Biochemist: The target is a GNAT family acetyltransferase from Bacillota: MQILLGTVTENDYAIIAHLKNKKDSEGLFEGEYYEDSLRRLRRIPNYNPDFEMIARTDEDEIVGHILLMEEMIINGEDLQRPLMIKSLSVKEDYREYGIGKALVEAVESRAKEAGYNEIIVEGEPEYFRSLGFVPLSNYSVEVPDDEDIDQFSIFLLWDSLDACPQGKLVLENI

The starting minibinder is: MVELLDAARAELRARNGELDVPEDLTADIDGTIVAFDIDPDPSRRPNPFRVTFPQDGLRIAVELPLRLPPR

Predicted complex (target, then binder):
């Protein structure tokens, strides 16, 4: 099977919304909530389409999606700008092929090329540990009061950094 | 995969002044043969390189948004 990992285009937006086309136990479609969330993120001024990627089969079916957004860690006058994974989805029938890992690694390479130092993610800590992420609590980083630090993981893009992640993580208001 | 993609970018940059038309360009990166392609529509935004390599019974292609100096 051949998989293409590529940068999103606007023609892909409607198809991406169908990646989570499942009703939950409460009768709400995840796809509608998911589509609205992605639309909001794409309108934020710091959105960069280079950090929104899709996985596509040789039959032109979109089977995976990842989106990263730049966030802030503030420590007094010092400012760090990590990327944060805002979305990672793989169609259920295509799980088990390592497409999620491939998407994460593809954006890690793009992040390094763009000069970023770290990627943060909230949720699925065991999954992201398997991809080389470590607990964010290993660093002196505070998360917002209504968040649980044990749900956050971080990946350092370089073997050595001039400054470790330190300060208060500020998530975008959207 | 990250090291392979980083090395692929470095290979493209090193060849920028030597490449006339990189139709059959390949490189051996840590025992993996990587093929380099240019998007069939080169009028699209700049240098839409794609690298293809085998991994665990899959054929993986990755778009590289690499900007090369003008020739």

Structural biologist: Every structure and effect here is computed by a predictive model, not measured.

Biochemist: Take M1V, R59T and E63L. Binder Met1 touches target Ala102 and Glu105, while binder Arg59 and Glu63 pair backbones with the target's first strand. Keep, cut, or indifferent?

Structural biologist: Cut; predicted binding worsens sharply, and no reliable pose emerges. Backbone bonds needn't depend on side chains, so lost side-chain contacts may be responsible.

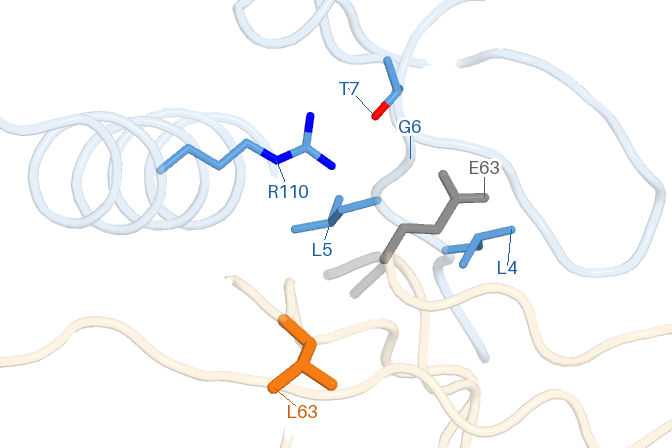
E63L is overlaid on the parent's pose, old side chain gray and new orange, with target Leu5, Gly6, Thr7 and Arg110 in blue. Dashes in these pictures mark polar contacts in a single prediction; the discussion ignores those that don't recur across predictions.

Biochemist: L4F, D37I and Q55R replace residues with no steady target contact. What happens to affinity?

Structural biologist: It is predicted to drop steeply. The binder can't be placed confidently, and the contacts don't explain why.

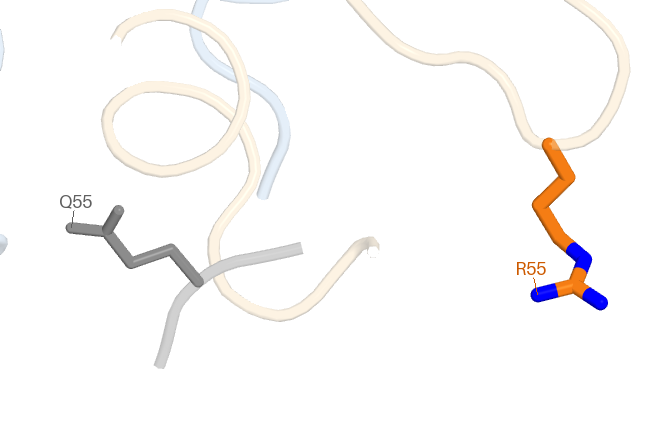
Q55R is overlaid on the parent's pose, with no target residue nearby.

Biochemist: Next are D37T, P65L and L66V. Binder Pro65 rests on target Arg110, and binder Leu66 grazes target Glu113. Does binding rise?

Structural biologist: No, predicted binding falls a long way, with no dependable pose. Proline's rigid ring may shape the end of the binder's fourth strand, though that edit isn't isolated.

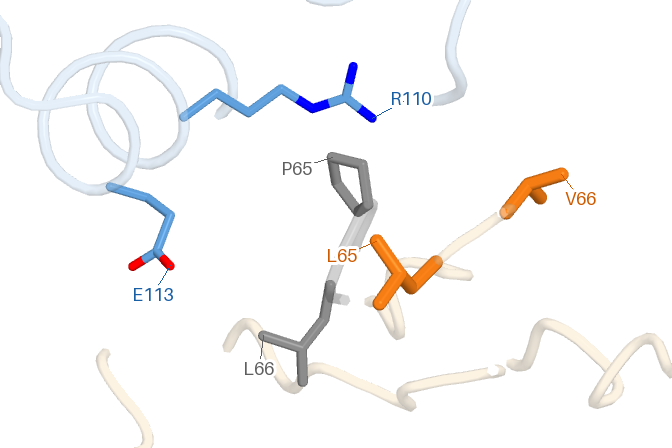
L66V and P65L are overlaid on the parent's pose beside target Arg110 and Glu113.

Biochemist: Evaluate D6E, A8V and P65L. Binder Asp6 hydrogen-bonds to target Ser109 and forms a salt bridge with target Lys112; binder Ala8 has no steady partner. Better, worse, or equivalent?

Structural biologist: A much worse binder in the prediction, with uncertain placement. Glutamate keeps the charge but may reach too far, or losing the proline may matter.

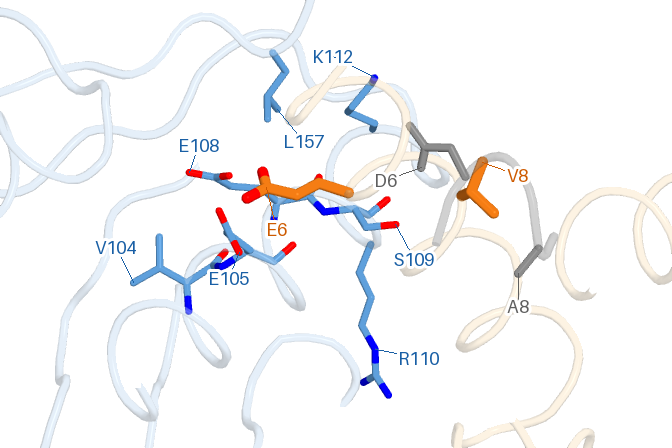
D6E and A8V are overlaid on the parent's pose near target Ser109 and Lys112.

Biochemist: Give me a call on R13N, A61E and E63V. Binder Arg13 pairs with target Glu113, Ala61 lies against target Leu4, and Glu63 hydrogen-bonds to target Thr7's backbone.

Structural biologist: Cut; modelled binding is far weaker, without a trustworthy pose. Removing a salt bridge and putting charge beside a leucine could both hurt.

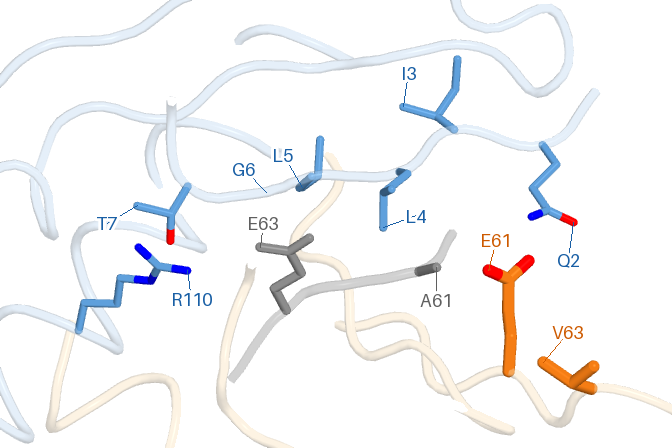
A61E and E63V are overlaid on the parent's pose along target Ile3, Leu4, Leu5 and Thr7.

Biochemist: What do L5Q, R59V and L66K do to affinity? Binder Leu5 touches target Ser109, Arg59 hydrogen-bonds to target Gln2, and Leu66 skims target Glu113.

Structural biologist: They greatly reduce predicted affinity. The pose shifts. Binder Val59 keeps the backbone pairing but loses the bond to target Gln2, and binder Gln5 and Lys66 find no steady partners. Despite new contacts around the strands, binder Met1 and Val2 leave target Glu105, suggesting a loosened grip on the target's helix.

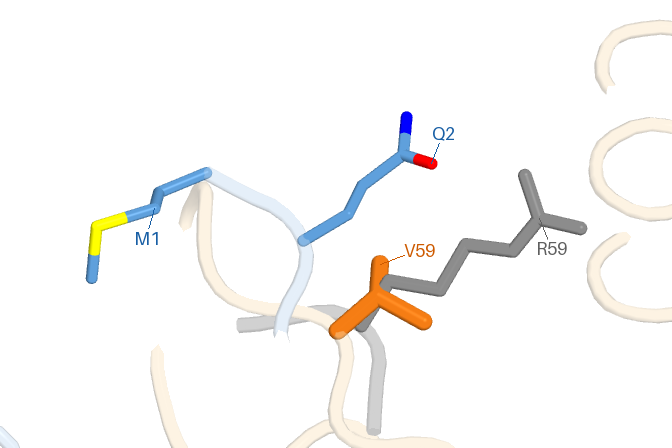
R59V is shown with target Met1 and Gln2.

Biochemist: Does binding rise after D6E, R9A and P65L? Binder Arg9 hydrogen-bonds to target Ser109, as binder Asp6 does, and leans on target Glu113.

Structural biologist: No, it is predicted to fall heavily, leaving the pose unresolved. Alanine lacks arginine's reach, which may contribute.

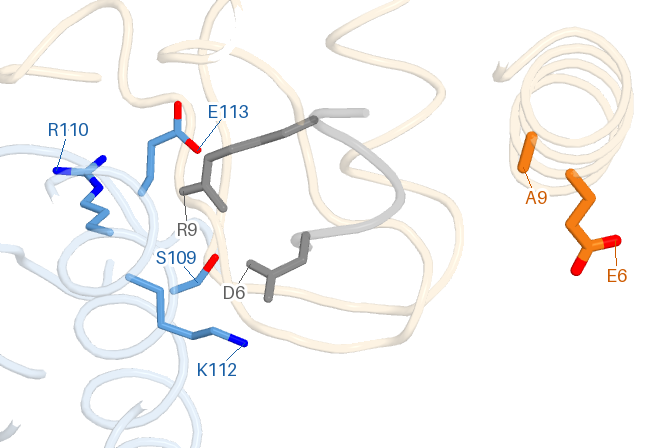
R9A and D6E are overlaid on the parent's pose near target Ser109, Lys112 and Glu113.

Biochemist: V2A, L5D and D6A all replace binder helix residues touching target Ser109. Better, worse, or equivalent?

Structural biologist: Far worse, as computed, with no convincing pose. The helix probably suffers from losing both nonpolar packing and its salt bridge to target Lys112.

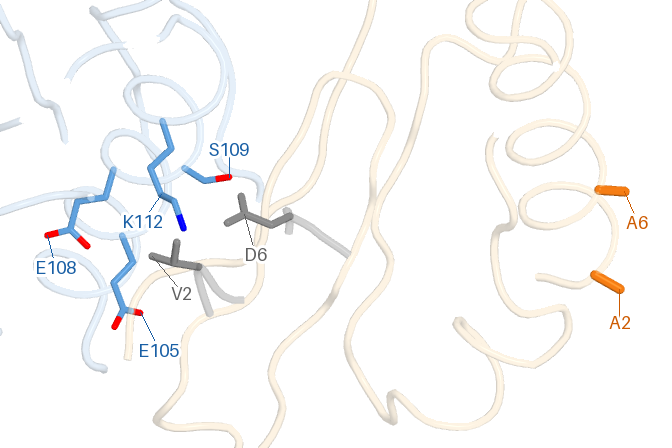
V2A and D6A are overlaid on the parent's pose beside target Glu105, Ser109 and Lys112.

Biochemist: Keep or cut M1N, R59Q and A61M? The old residues touch the target's helix, its Gln2 and its Leu4, respectively.

Structural biologist: Cut; expected binding worsens greatly, and placement is unreliable. Asparagine may pack poorly, and methionine may crowd the paired strands.

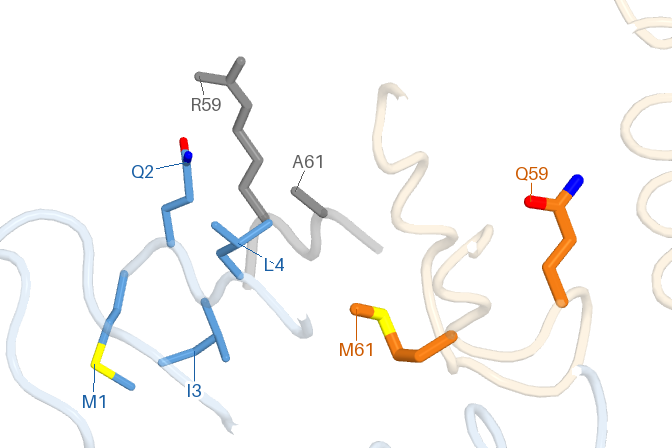
R59Q and A61M are overlaid on the parent's pose along target Met1, Gln2, Ile3 and Leu4.

Biochemist: What about affinity after E18D and Q55R? Neither original residue steadily contacts the target.

Structural biologist: The prediction is a large reduction, with no secure pose. The contacts offer no explanation.

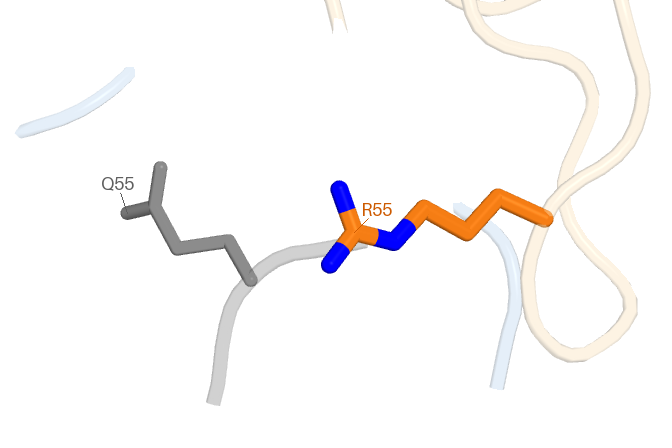
Q55R is laid onto the parent's pose, with no target residue close enough to draw.

Biochemist: D6E, R59H and P65A alter the partners of target Lys112, Gln2 and Arg110, respectively. Does binding rise?

Structural biologist: No, modelled binding falls steeply, and the pose is doubtful. Helix and strand contacts change together, so I can't single out a cause.

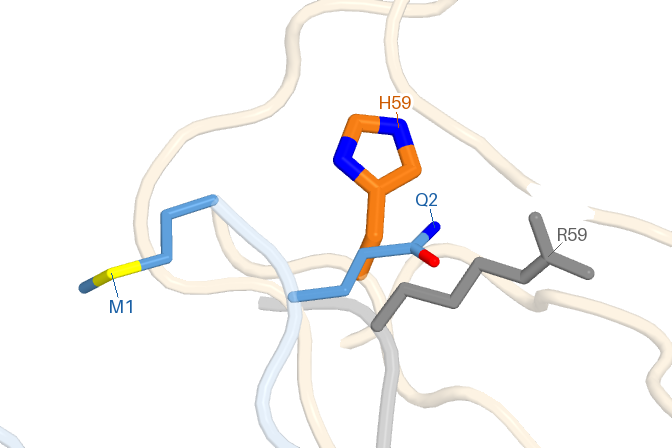
R59H is shown beside target Met1 and Gln2.

Biochemist: Evaluate V21E, P48V and Q55R, all at positions without steady target contacts.

Structural biologist: A better binder by prediction, and this variant becomes the parent. Binder Arg55 forms a salt bridge with target Glu105, though near the like-charged target Lys101. Binder Glu21 and Val48 stay off the interface, while Met1 gains packing against target Ala106 and Val2 against target Glu108. The bridge may help, but Q55R also appears in much poorer variants, so any benefit seems to depend on its companions.

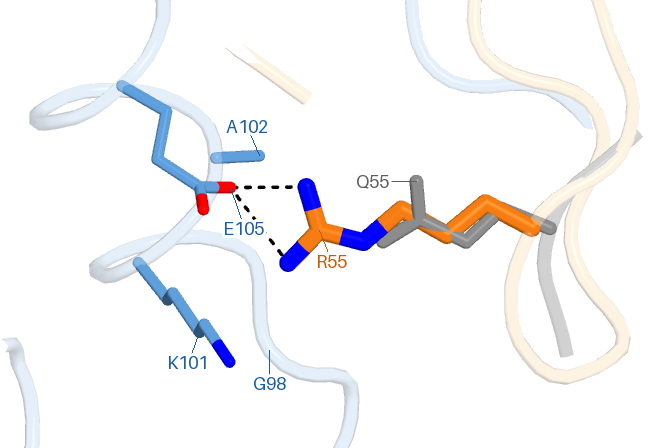
Q55R is shown with target Lys101, Ala102 and Glu105.

Biochemist: Your call on V62F, E63K and P65L? Binder Val62 sits against target Leu5, and binder Glu63 and Pro65 both contact target Arg110.

Structural biologist: Cut; predicted binding is far below the new parent's, with no reliable pose. Phenylalanine may be too bulky, and lysine may repel that arginine.

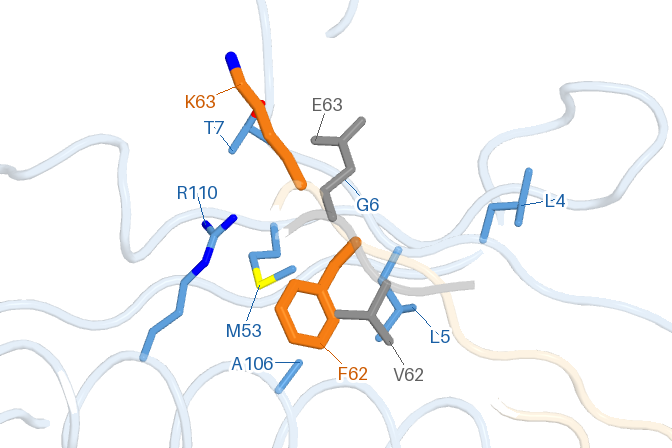
E63K and V62F are shown near target Leu5, Thr7 and Arg110.

Biochemist: What do E11Q and I29V do to affinity? Neither position has a steady target partner.

Structural biologist: They raise predicted affinity, and both carry forward. Neither new residue engages the target, so the effect is probably indirect. Binder Glu63 gains a hydrogen bond to target Thr7, and binder Arg9 no longer sits close to the positive target Arg110, although binder Val2 loses target Glu108.

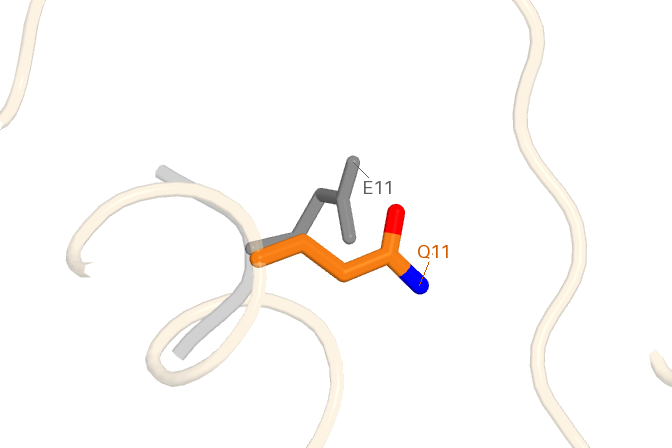
E11Q is shown with no target residue nearby.

Biochemist: Now R55K, R59G and I60F, where the old side chains meet target Glu105, Gln2 and Leu5, respectively. Does binding rise?

Structural biologist: No, computed binding falls sharply. Binder Phe60 nestles among target Ile3, Leu5, Ile99 and Ala102, but binder Lys55 makes no salt bridge, Gly59 keeps only backbone pairing, and Arg50 leaves target Leu4. Those losses and glycine's flexibility may outweigh the added packing.

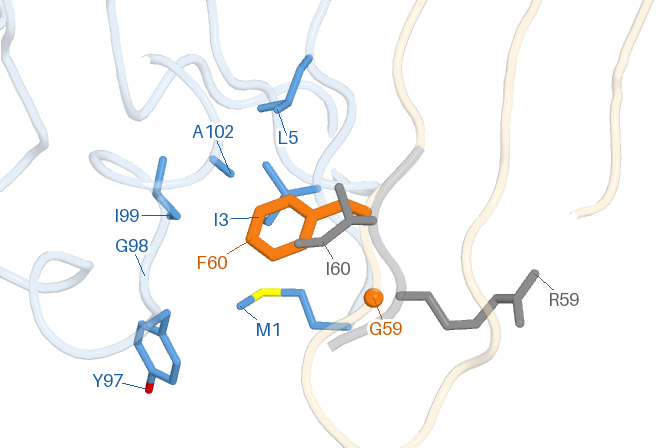
I60F and R59G are shown with target Met1, Ile3, Leu5, Ile99 and Ala102.

Biochemist: E18D, D39A and L66V change residues lacking steady target contact in this parent. Better, worse, or equivalent?

Structural biologist: Better, as modelled, and all join the parent. The new residues also lack steady contacts, and the interface even loses some elsewhere, so contacts don't explain the gain. E18D and L66V appear in earlier losing variants, again suggesting that context matters.

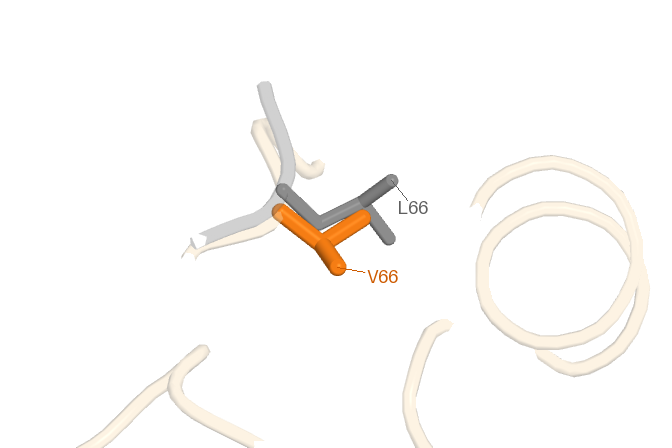
L66V is shown with no target residue close by.

Biochemist: Keep or cut R9H and R55L? Binder Arg9 contacts target Ser109 and Glu113, and binder Arg55 bridges to target Glu105.

Structural biologist: Cut; predicted binding worsens. Binder His9 still touches target Glu113 but loses the hydrogen bond to Ser109, and binder Leu55 cannot form the bridge. Binder Glu63 also loses a salt bridge to target Arg110. The missing polar contacts are the likely cost.

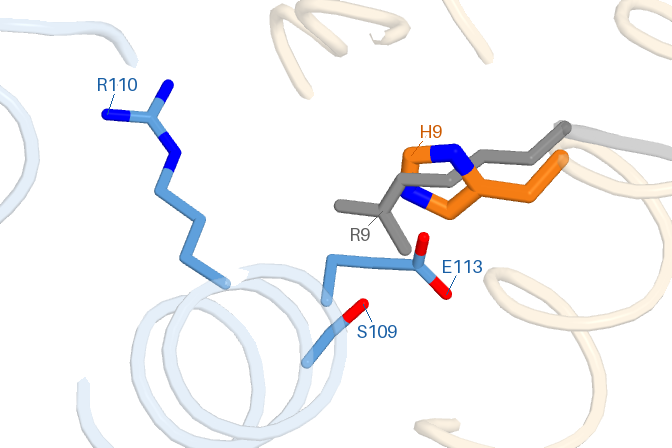
R9H is shown with target Ser109, Arg110 and Glu113.

Biochemist: What do R50I, L58A and A61V do to affinity? Binder Arg50 and Ala61 touch target Leu4, and binder Leu58 lies against target Met1 and Tyr97.

Structural biologist: They reduce it greatly in the prediction. The binder shifts, and none of the new residues holds a steady contact, even through the backbone. Lost leucine packing or a branched side chain at binder position 61 may unseat the strand.

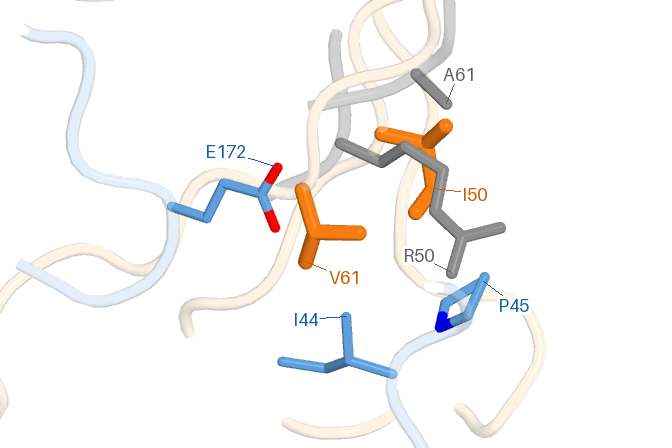
A61V and R50I are shown with the parent laid onto the new pose, near target Ile44, Pro45 and Glu172.

Biochemist: Which design is best overall?

Structural biologist: The one carrying E11Q, E18D, V21E, I29V, D39A, P48V, Q55R and L66V. It has a confidently modelled interface and is predicted to bind far better than the start: MVELLDAARAQLRARNGDLDEPEDLTADVDGTIVAFDIAPDPSRRPNVFRVTFPRDGLRIAVELPVRLPPR

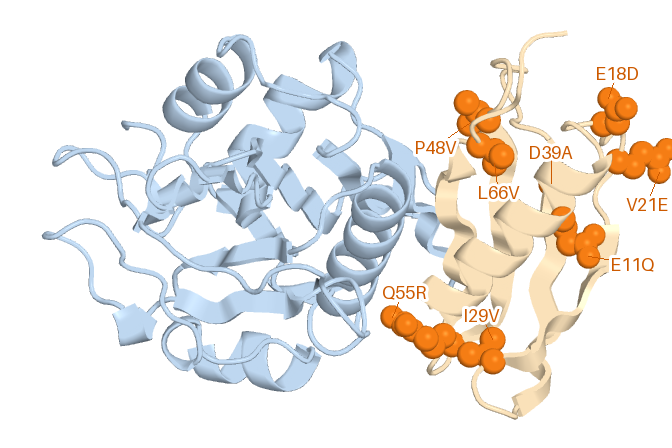
The final complex shows the target in pale blue and the binder in pale orange, with changed side chains as orange spheres.

Biochemist: So what does this target want from a binder?

Structural biologist: The predictions favor a strand whose positions 59, 61 and 63 pair backbones with target Met1, Ile3 and Leu5. Along it, they favor nonpolar binder Leu58 and Ile60, long, polar Arg59, small Ala61, acidic Glu63 facing target Thr7 and Arg110, and rigid Pro65.

Against the target's helix, they favor nonpolar binder Met1, Val2 and Leu5, with matched polar partners: binder Asp6 for target Lys112, and binder arginines at 9, 13 and 55 for target Ser109, Glu113 and Glu105, respectively.

They disfavor removing those charges, trimming that packing or enlarging binder Ala61, although edits always come in groups, so individual preferences are inferences. The predicted gains all come from keeping established contact residues and editing around them, and even that doesn't always help.